Student: What is the target, and where does the antibody sit on it?

Tutor: It is a DUF190 domain-containing protein from the Terrabacteria group. The site is mostly helical, with some loop residues, and includes one stretch rich in basic side chains and another with several acidic ones. Structures and binding effects here are all predictions; none of these antibodies has been made or tested.

Student: The target sequence is: MSDGLRLTAFVSDSDLWHHKPVYHEIVRRAQKAGLAGASAFRGIEGYGATGRIHTTRILSLADELPTIVIIVDTRAKIEAFLPQLDELIPGGLATLEPVEILHFSAARQRRAM

The starting Fv, with heavy (HC) and light (LC) variable domains each numbered sequentially, is: VH: QVQLVQSGAEVKKPGSSVKVSCKASGGNFGNFFIHWVRQAPGQGLEWIGRIDNDNGVTNYNQKFKGRATITADKSTSTAYMELSSLRSEDTAVYYCAREPFLEPGLLRYWGQGTLVTVSS VL: QIQLTQSPSSLSASVGDRVTITCSASSSVIFIYWYQQKPGKAPKAWIYYTSSLQSGVPSRFSGSGSGTDYTLTISSLQPEDFATYYCQQVRDNIYTFGGGTKVEIK

Predicted complex (target, then binder):
Amino acid sequence: MSDGLRLTAFVSDSDLWHHKPVYHEIVRRAQKAGLAGASAFRGIEGYGATGRIHTTRILSLADELPTIVIIVDTRAKIEAFLPQLDELIPGGLATLEPVEILHFSAARQRRAM
Amino acid sequence: QVQLVQSGAEVKKPGSSVKVSCKASGGNFGNFFIHWVRQAPGQGLEWIGRIDNDNGVTNYNQKFKGRATITADKSTSTAYMELSSLRSEDTAVYYCAREPFLEPGLLRYWGQGTLVTVSS
Amino acid sequence: QIQLTQSPSSLSASVGDRVTITCSASSSVIFIYWYQQKPGKAPKAWIYYTSSLQSGVPSRFSGSGSGTDYTLTISSLQPEDFATYYCQQVRDNIYTFGGGTKVEIK
């Protein structure tokens, strides 16, 4: 039983941080910060602040595809991570959603940390 | 147990460069940033920049852009800060400080400081 | 870049007094961090994430605030609290410190 937050960061697969995709750097920073997990998902079609649609269905529009990074952890952990996200997506968008975290008690070995 | 040990005091002439070292012990060197912060006599703290010890990426205070160079050597667990084109106003105690990735934004551990004196 | 203005720049107070130090930011910040520095020594991390005390920091210290206005409070000043206190923030990968508040014991 624990109350948590779901953080969703909205980026483009073409956003770079020192020659690497921003979504990759977000995941790396989250791992280093001890967050329980982070997953990046690439969209197949979408648009953002420019209003221009990007899509894998048309080769000339298959750049700057939407990518989201989802992180779920306790409120304290997510809030402590915000300065790192602020650095990586300046002027960008992220959402915080309250969630109830369920831990399944399969008694497996501890996850690699 | 966590310790940052800096190189000794330096006296420099205007126009020259100085390179200060900061040897880190305790913990995994790649699990924190090293920051450089200076303090002129009787003055406050001024942030110079930082380095991500894991991947070598640096960020600098715009005031020091082009003059400060921060590097790290994983094999010796040592970070360095080099300041070029020294002026008398660069006379200060230079500190290194450790920001753990686990505690974003916090300069948790500090070195003892290195006095750099710039005089003719 | 965000500027942090600390007030007062210095103060003198008696043992047992309640002391409040302010740190005002030129625009909203996420957290304020506080450092204690004694003469001739390196700063020590004191308060982080605005209100969390570092291990070993006496419970008479507290931090609070949000947005642009933050405080460090000492509920009952002790002789060992003589020091200069600095606030710090990070936004957009730029770290800035306040000018410091020197606390002197009468």
């Amino acid at each position: 039983m624990s109350d948590g937050l779901r953080l969703t960061a909205f980026v483009s697969d073409s956003d770079l941080w020192h020659h690497k995709p921003v979504y990759h750097e977000i995941v790396r920073r989250a791992q280093k910060a001890g967050l329980a997990g982070a997953s990046a998902f690439r969209g197949i079609e979408g648009y953002g602040a420019t209003g221009r649609i990007h899509t894998t269905r048309i080769l000339s529009l298959a750049d700057e595809l939407p990518t989201i990074v989802i992180i779920v952890d306790t409120r304290a952990k997510i809030e402590a991570f915000l300065p790192q996200l602020d650095e990586l997506i300046p002027g960008g968008l992220a959402t915080l959603e309250p969630v109830e975290i369920l831990h399944f008690s399969a008694a497996r070995q501890r996850r690699a940390m | 147990q966590v310790q940052l040990v800096q190189s000794g005091a330096e006296v420099k002439k205007p126009g020259s460069s100085v390179k200060v070292s900061c040897k880190a012990s305790g913990g995994n060197f790649g699990n924190f940033f090293i920051h450089w912060v200076r303090q002129a006599p009787g003055q406050g703290l001024e942030w110079i920049g930082r380095i991500d010890n894991d991947n070598g990426v640096t960020n600098y205070n715009q005031k020091f852009k082009g003059r400060a160079t921060i590097t790290a050597d994983k094999s010796t667990s040592t970070a360095y800060m080099e300041l070029s084109s020294l002026r008398s106003e660069d006379t200060a105690v230079y500190y290194c400080a450790r920001e753990p990735f686990l505690e974003p934004g916090l300069l948790r551990y500090w070195g003892q400081g290195t006095l750099v004196t710039v005089s003719s | 870049q965000i500027q942090l203005t600390q007030s007062p720049s210095s103060l003198s107070a008696s043992v047992g007094d309640r002391v409040t130090i302010t740190c005002s930011a030129s625009s909203s910040v996420i957290f304020i961090y506080w450092y204690q520095q004694k003469p001739g020594k390196a700063p020590k991390a004191w308060i982080y994430y605005t209100s969390s005390l570092q291990s070993g920091v006496p419970s008479r210290f507290s931090g609070s605030g949000s947005g642009t206005d933050y405080t460090l409070t000492i509920s009952s000043l002790q002789p060992e609290d003589f020091a200069t206190y600095y606030c710090q923030q990070v936004r957009d990968n730029i770290y800035t410190f306040g000018g410091g508040t020197k606390v002197e014991i009468k």

What does HC D52N do?

Tutor: It is predicted to weaken binding greatly. HC Asp52, in CDR-H2, forms a salt bridge with target Arg28, although it also lies near the like-charged target Glu25. Asparagine has a similar shape but no charge, and this candidate cannot be placed on the target with confidence. The salt bridge probably matters more than the repulsion.

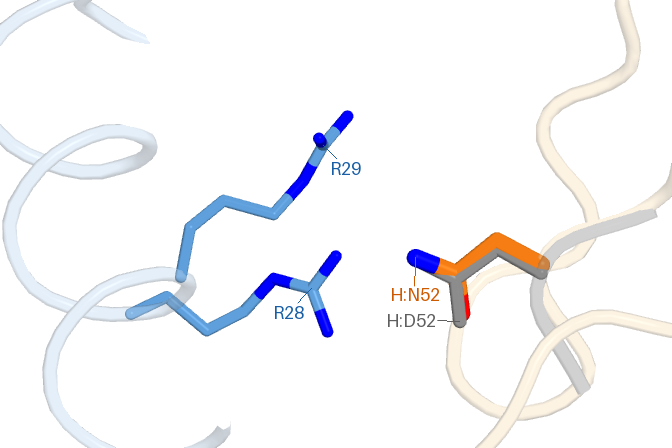
HC D52N laid onto the earlier design's pose, with the old side chain gray, the new one orange, and target Arg28 and Arg29 blue. Dashes in these pictures mark polar contacts in a single prediction; the text counts only contacts that most of the models share.

Student: What about HC R50K, in the same loop?

Tutor: Predicted binding is stronger. HC Arg50 pairs with target Glu87 but sits close to the positive target Arg29. Lysine keeps the salt bridge without that close approach in this model, so reduced repulsion is a plausible reason. The substitution is carried forward.

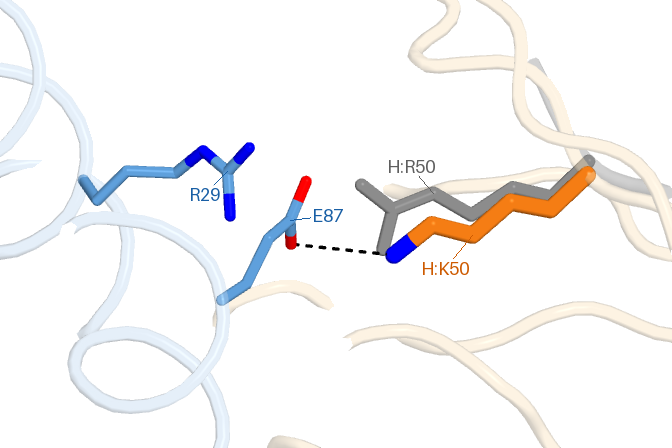
HC R50K with target Arg29 and Glu87.

Student: How does adding LC D92R compare?

Tutor: It scores above the best design so far and is kept too. In CDR-L3, LC Asp92 makes a backbone hydrogen bond to target Asp86, while placing its own negative charge nearby. Arginine preserves that bond, removes the like-charge pairing, and reaches target Pro90, resting against it and hydrogen bonding to its backbone. Either the charge change or the added contacts could be responsible.

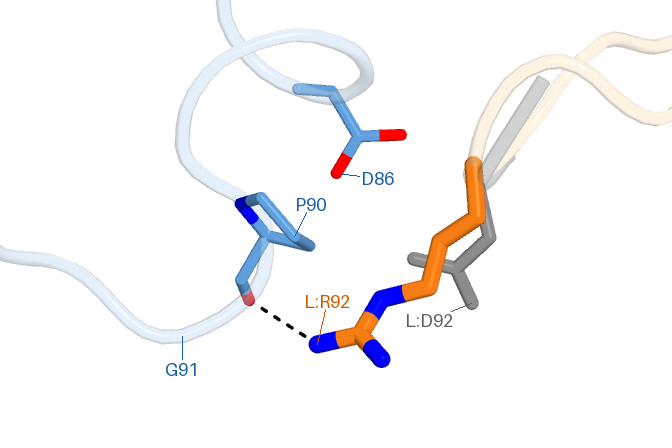
LC D92R with target Asp86, Pro90 and Gly91.

Student: And HC N31D, in CDR-H1?

Tutor: Predicted binding is about the same, so asparagine stays. Its hydrogen bond to target Lys32 becomes a salt bridge with aspartate. That may sound like an upgrade, but a charged group pays more for shedding water, which could cancel the attraction.

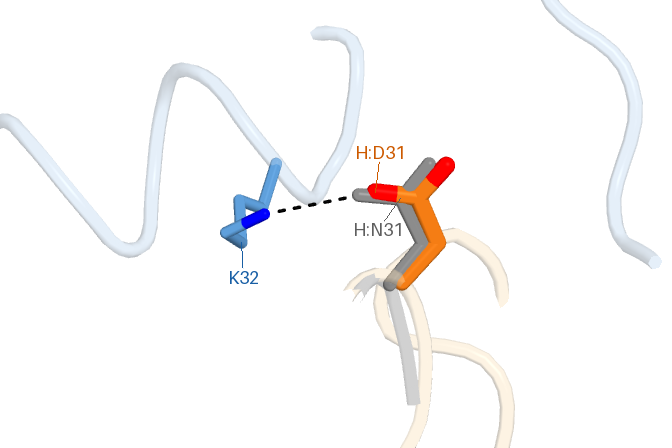
HC N31D with target Lys32.

Student: What does HC D52N do now that HC Lys50 and LC Arg92 are present?

Tutor: It is again expected to hurt badly. The neutral amide cannot reproduce the salt bridge to target Arg28, and no reliable pose emerges. The two retained substitutions do not appear to make that charge dispensable.

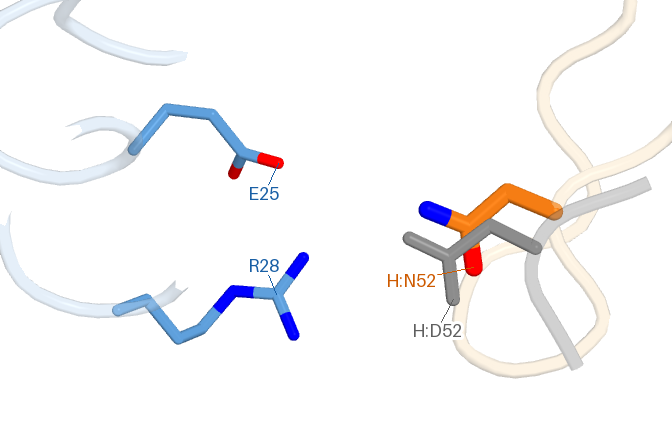
HC D52N with target Glu25 and Arg28.

Student: Moving to CDR-H3, how does HC F101Q fare?

Tutor: This candidate is predicted to bind worse. HC Phe101 lies against target Arg29 and Lys32, whose long side chains offer a ring plenty of surface despite their charged tips. Glutamine still touches Lys32 but loses Arg29, suggesting that a slim polar chain covers this patch less well.

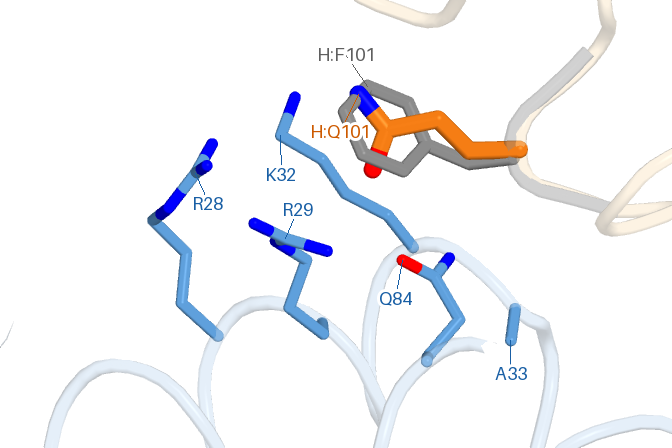
HC F101Q with target Arg28, Arg29, Lys32, Ala33 and Gln84.

Student: And a negative charge there, HC F101E?

Tutor: It scores far below the best design so far. Glutamate might seem suited to these basic neighbors, but it gives up the ring that covers target Arg29 and Lys32. The modelled placement is too uncertain to describe new contacts. One inference is that opposite charge cannot replace the packing.

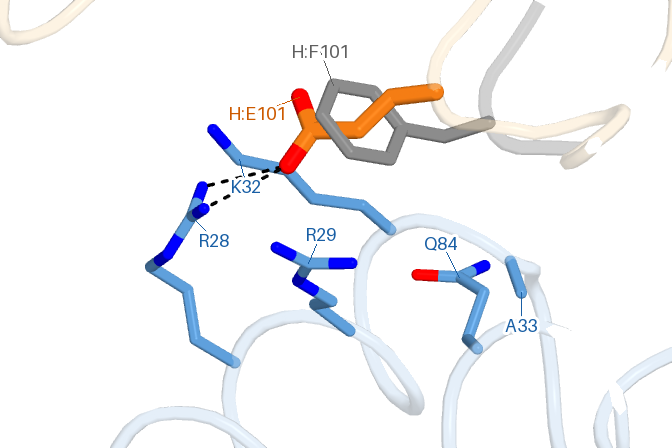
HC F101E with target Arg28, Arg29, Lys32, Ala33 and Gln84.

Student: What about HC F101T?

Tutor: Predicted binding is much weaker. Threonine touches target Lys32 and gains a hydrogen bond to its backbone, but the contact with target Arg29 is gone. All three replacements are smaller and more polar than phenylalanine, so its broad hydrophobic face seems to be what counts. HC Phe101 stays.

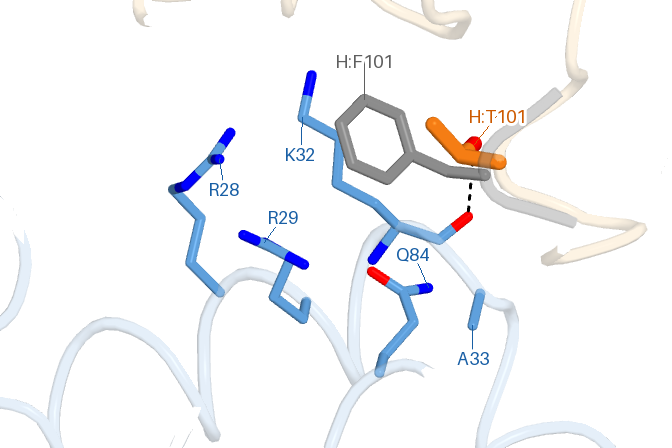
HC F101T with target Arg28, Arg29, Lys32, Ala33 and Gln84.

Student: Back in CDR-H2, what happens with HC D52W?

Tutor: It is predicted to weaken binding sharply. Tryptophan removes the charge that pairs with target Arg28 and adds considerable bulk, and there is no trustworthy pose to inspect. Crowding may contribute, but the much smaller asparagine also fares badly, so lost charge is the simpler shared explanation.

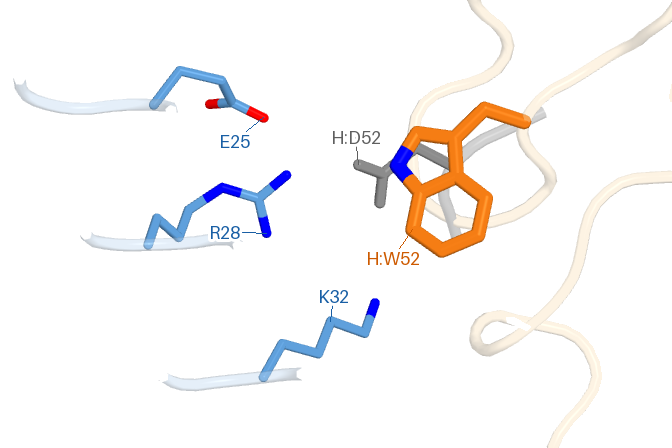
HC D52W with target Glu25, Arg28 and Lys32.

Student: How does HC P104V compare?

Tutor: That candidate is predicted to bind far worse. HC Pro104, in CDR-H3, rests on target Gln84, and valine touches both Gln84 and Pro83. Nearby, HC Phe101 gains packing on target Ala33 and a backbone hydrogen bond to target Gln84, while HC Leu102 reaches target Ala80. However, LC Ile30 loses target Leu82 and Pro83, and LC Phe31 loses target Glu79. Proline's rigid ring may hold the loop in a shape that lets both chains sit well, so local gains can mislead.

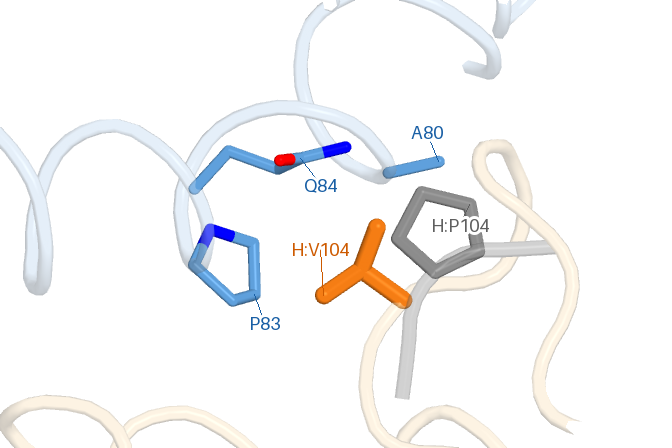
HC P104V with target Ala80, Pro83 and Gln84.

Student: What is the effect of LC R91N?

Tutor: It is expected to hurt a great deal. LC Arg91, in CDR-L3, lies along target Asp86 and forms a salt bridge with it. The shorter, neutral asparagine offers only a hydrogen bond, and neighboring LC Arg92 loses its bond to the backbone of target Pro90. Reach and positive charge probably both suit this acidic spot.

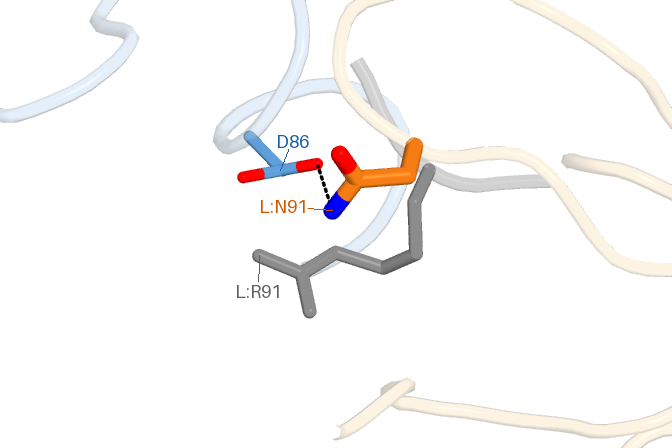
LC R91N with target Asp86.

Student: And next door, LC R92I?

Tutor: It scores about level with the best design so far, which keeps its arginine. Isoleucine retains the backbone hydrogen bond to target Asp86 but drops the contacts with target Pro90. Those contacts therefore look dispensable, and the earlier gain from LC D92R more likely comes from removing a negative charge beside Asp86.

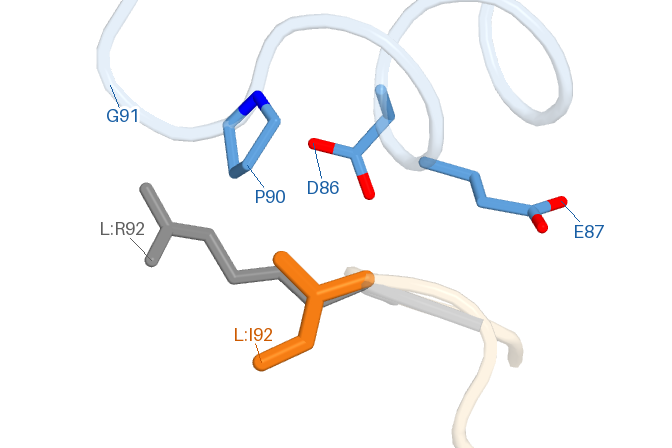
LC R92I with target Asp86, Glu87, Pro90 and Gly91.

Student: What does LC N93G do?

Tutor: It is predicted to strengthen binding, and it is carried forward. LC Asn93 packs against target Glu87 and hydrogen bonds to it, whereas glycine hardly reaches it. Elsewhere, HC Pro104 gains contact with target Ala80, and HC Lys50 comes close to the like-charged target Arg29. These contacts do not readily explain the gain. Glycine's flexibility may let CDR-L3 settle more comfortably, but that is conjecture.

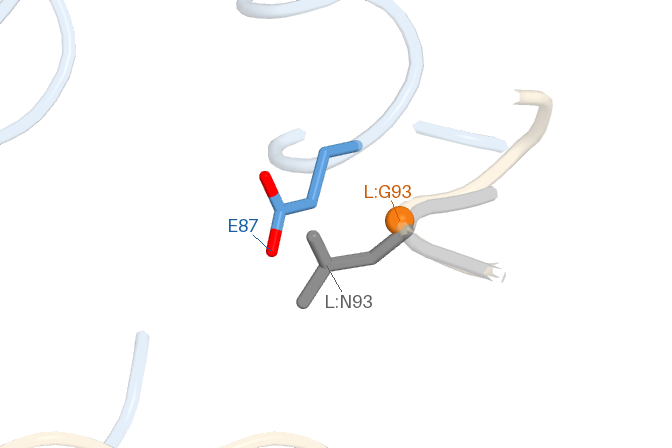
LC N93G with target Glu87.

Student: With that glycine in place, how does HC N31D fare?

Tutor: Once more, predicted binding is essentially unchanged. A salt bridge again replaces the hydrogen bond to target Lys32, and asparagine is retained. That lysine already pairs with HC Asp54, so another acidic partner may have little to add.

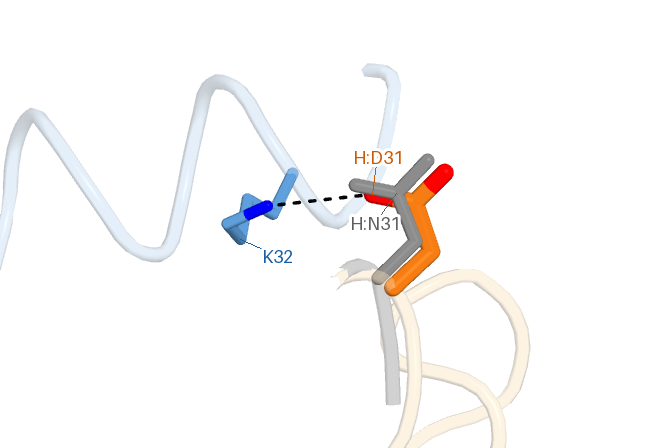
HC N31D beside target Lys32.

Student: What about its neighbor, HC G30T?

Tutor: It is expected neither to help nor to hurt, so glycine stays. Both residues hydrogen bond to target Lys32 through their own backbone. Since the bond needs no side chain, that could explain why threonine is tolerated without adding anything.

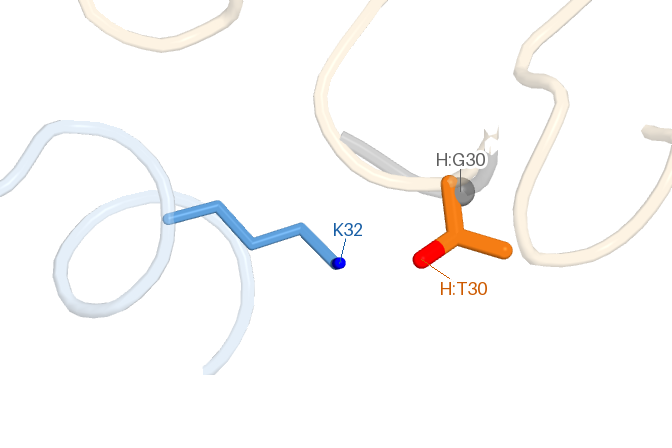
HC G30T with target Lys32.

Student: And HC L102T, in CDR-H3?

Tutor: The candidate is predicted to bind about equally well, and leucine remains. Both side chains rest against target Ala33. Threonine's methyl group may supply enough nonpolar surface for such a small partner.

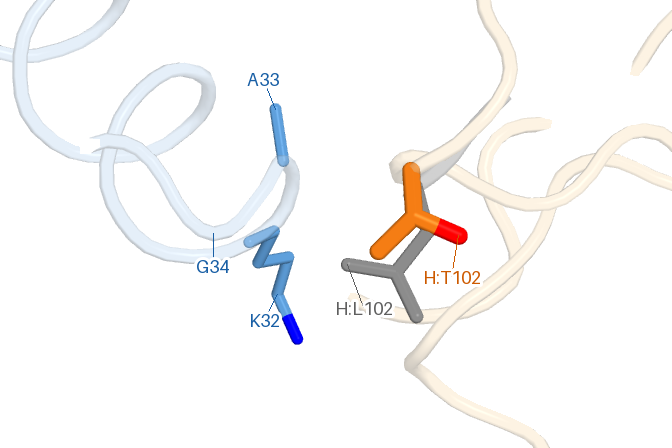
HC L102T with target Lys32, Ala33 and Gly34.

Student: Which design comes out best overall?

Tutor: The one carrying HC R50K + LC D92R + LC N93G. It is predicted to bind far better than the starting design, and its interface is modelled with confidence. Its sequence is: VH: QVQLVQSGAEVKKPGSSVKVSCKASGGNFGNFFIHWVRQAPGQGLEWIGKIDNDNGVTNYNQKFKGRATITADKSTSTAYMELSSLRSEDTAVYYCAREPFLEPGLLRYWGQGTLVTVSS VL: QIQLTQSPSSLSASVGDRVTITCSASSSVIFIYWYQQKPGKAPKAWIYYTSSLQSGVPSRFSGSGSGTDYTLTISSLQPEDFATYYCQQVRRGIYTFGGGTKVEIK

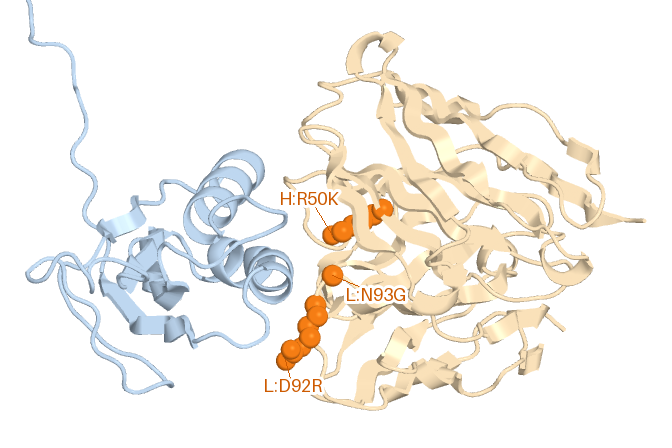
The whole final complex, with the target pale blue, the binder pale orange, and the side chains that differ from the start as orange spheres.

Student: So what does this target want from a binder?

Tutor: The predictions favor matched charges on both sides of the site: aspartate at HC 52 for target Arg28, and arginine at LC 91 for target Asp86. Lysine is preferred to arginine at HC 50, facing target Glu87. They also favor an aromatic ring at HC 101 across target Arg29 and Lys32, proline at HC 104 against target Gln84, and glycine at LC 93.

LC 92 accepts arginine or isoleucine, but aspartate is best avoided so near target Asp86. HC 30, 31 and 102 tolerate the substitutions tried. Above all, the predictions argue against neutralizing HC Asp52 or LC Arg91, trading HC Phe101 for a smaller polar residue, or swapping HC Pro104 for valine, even when the replacement makes new contacts.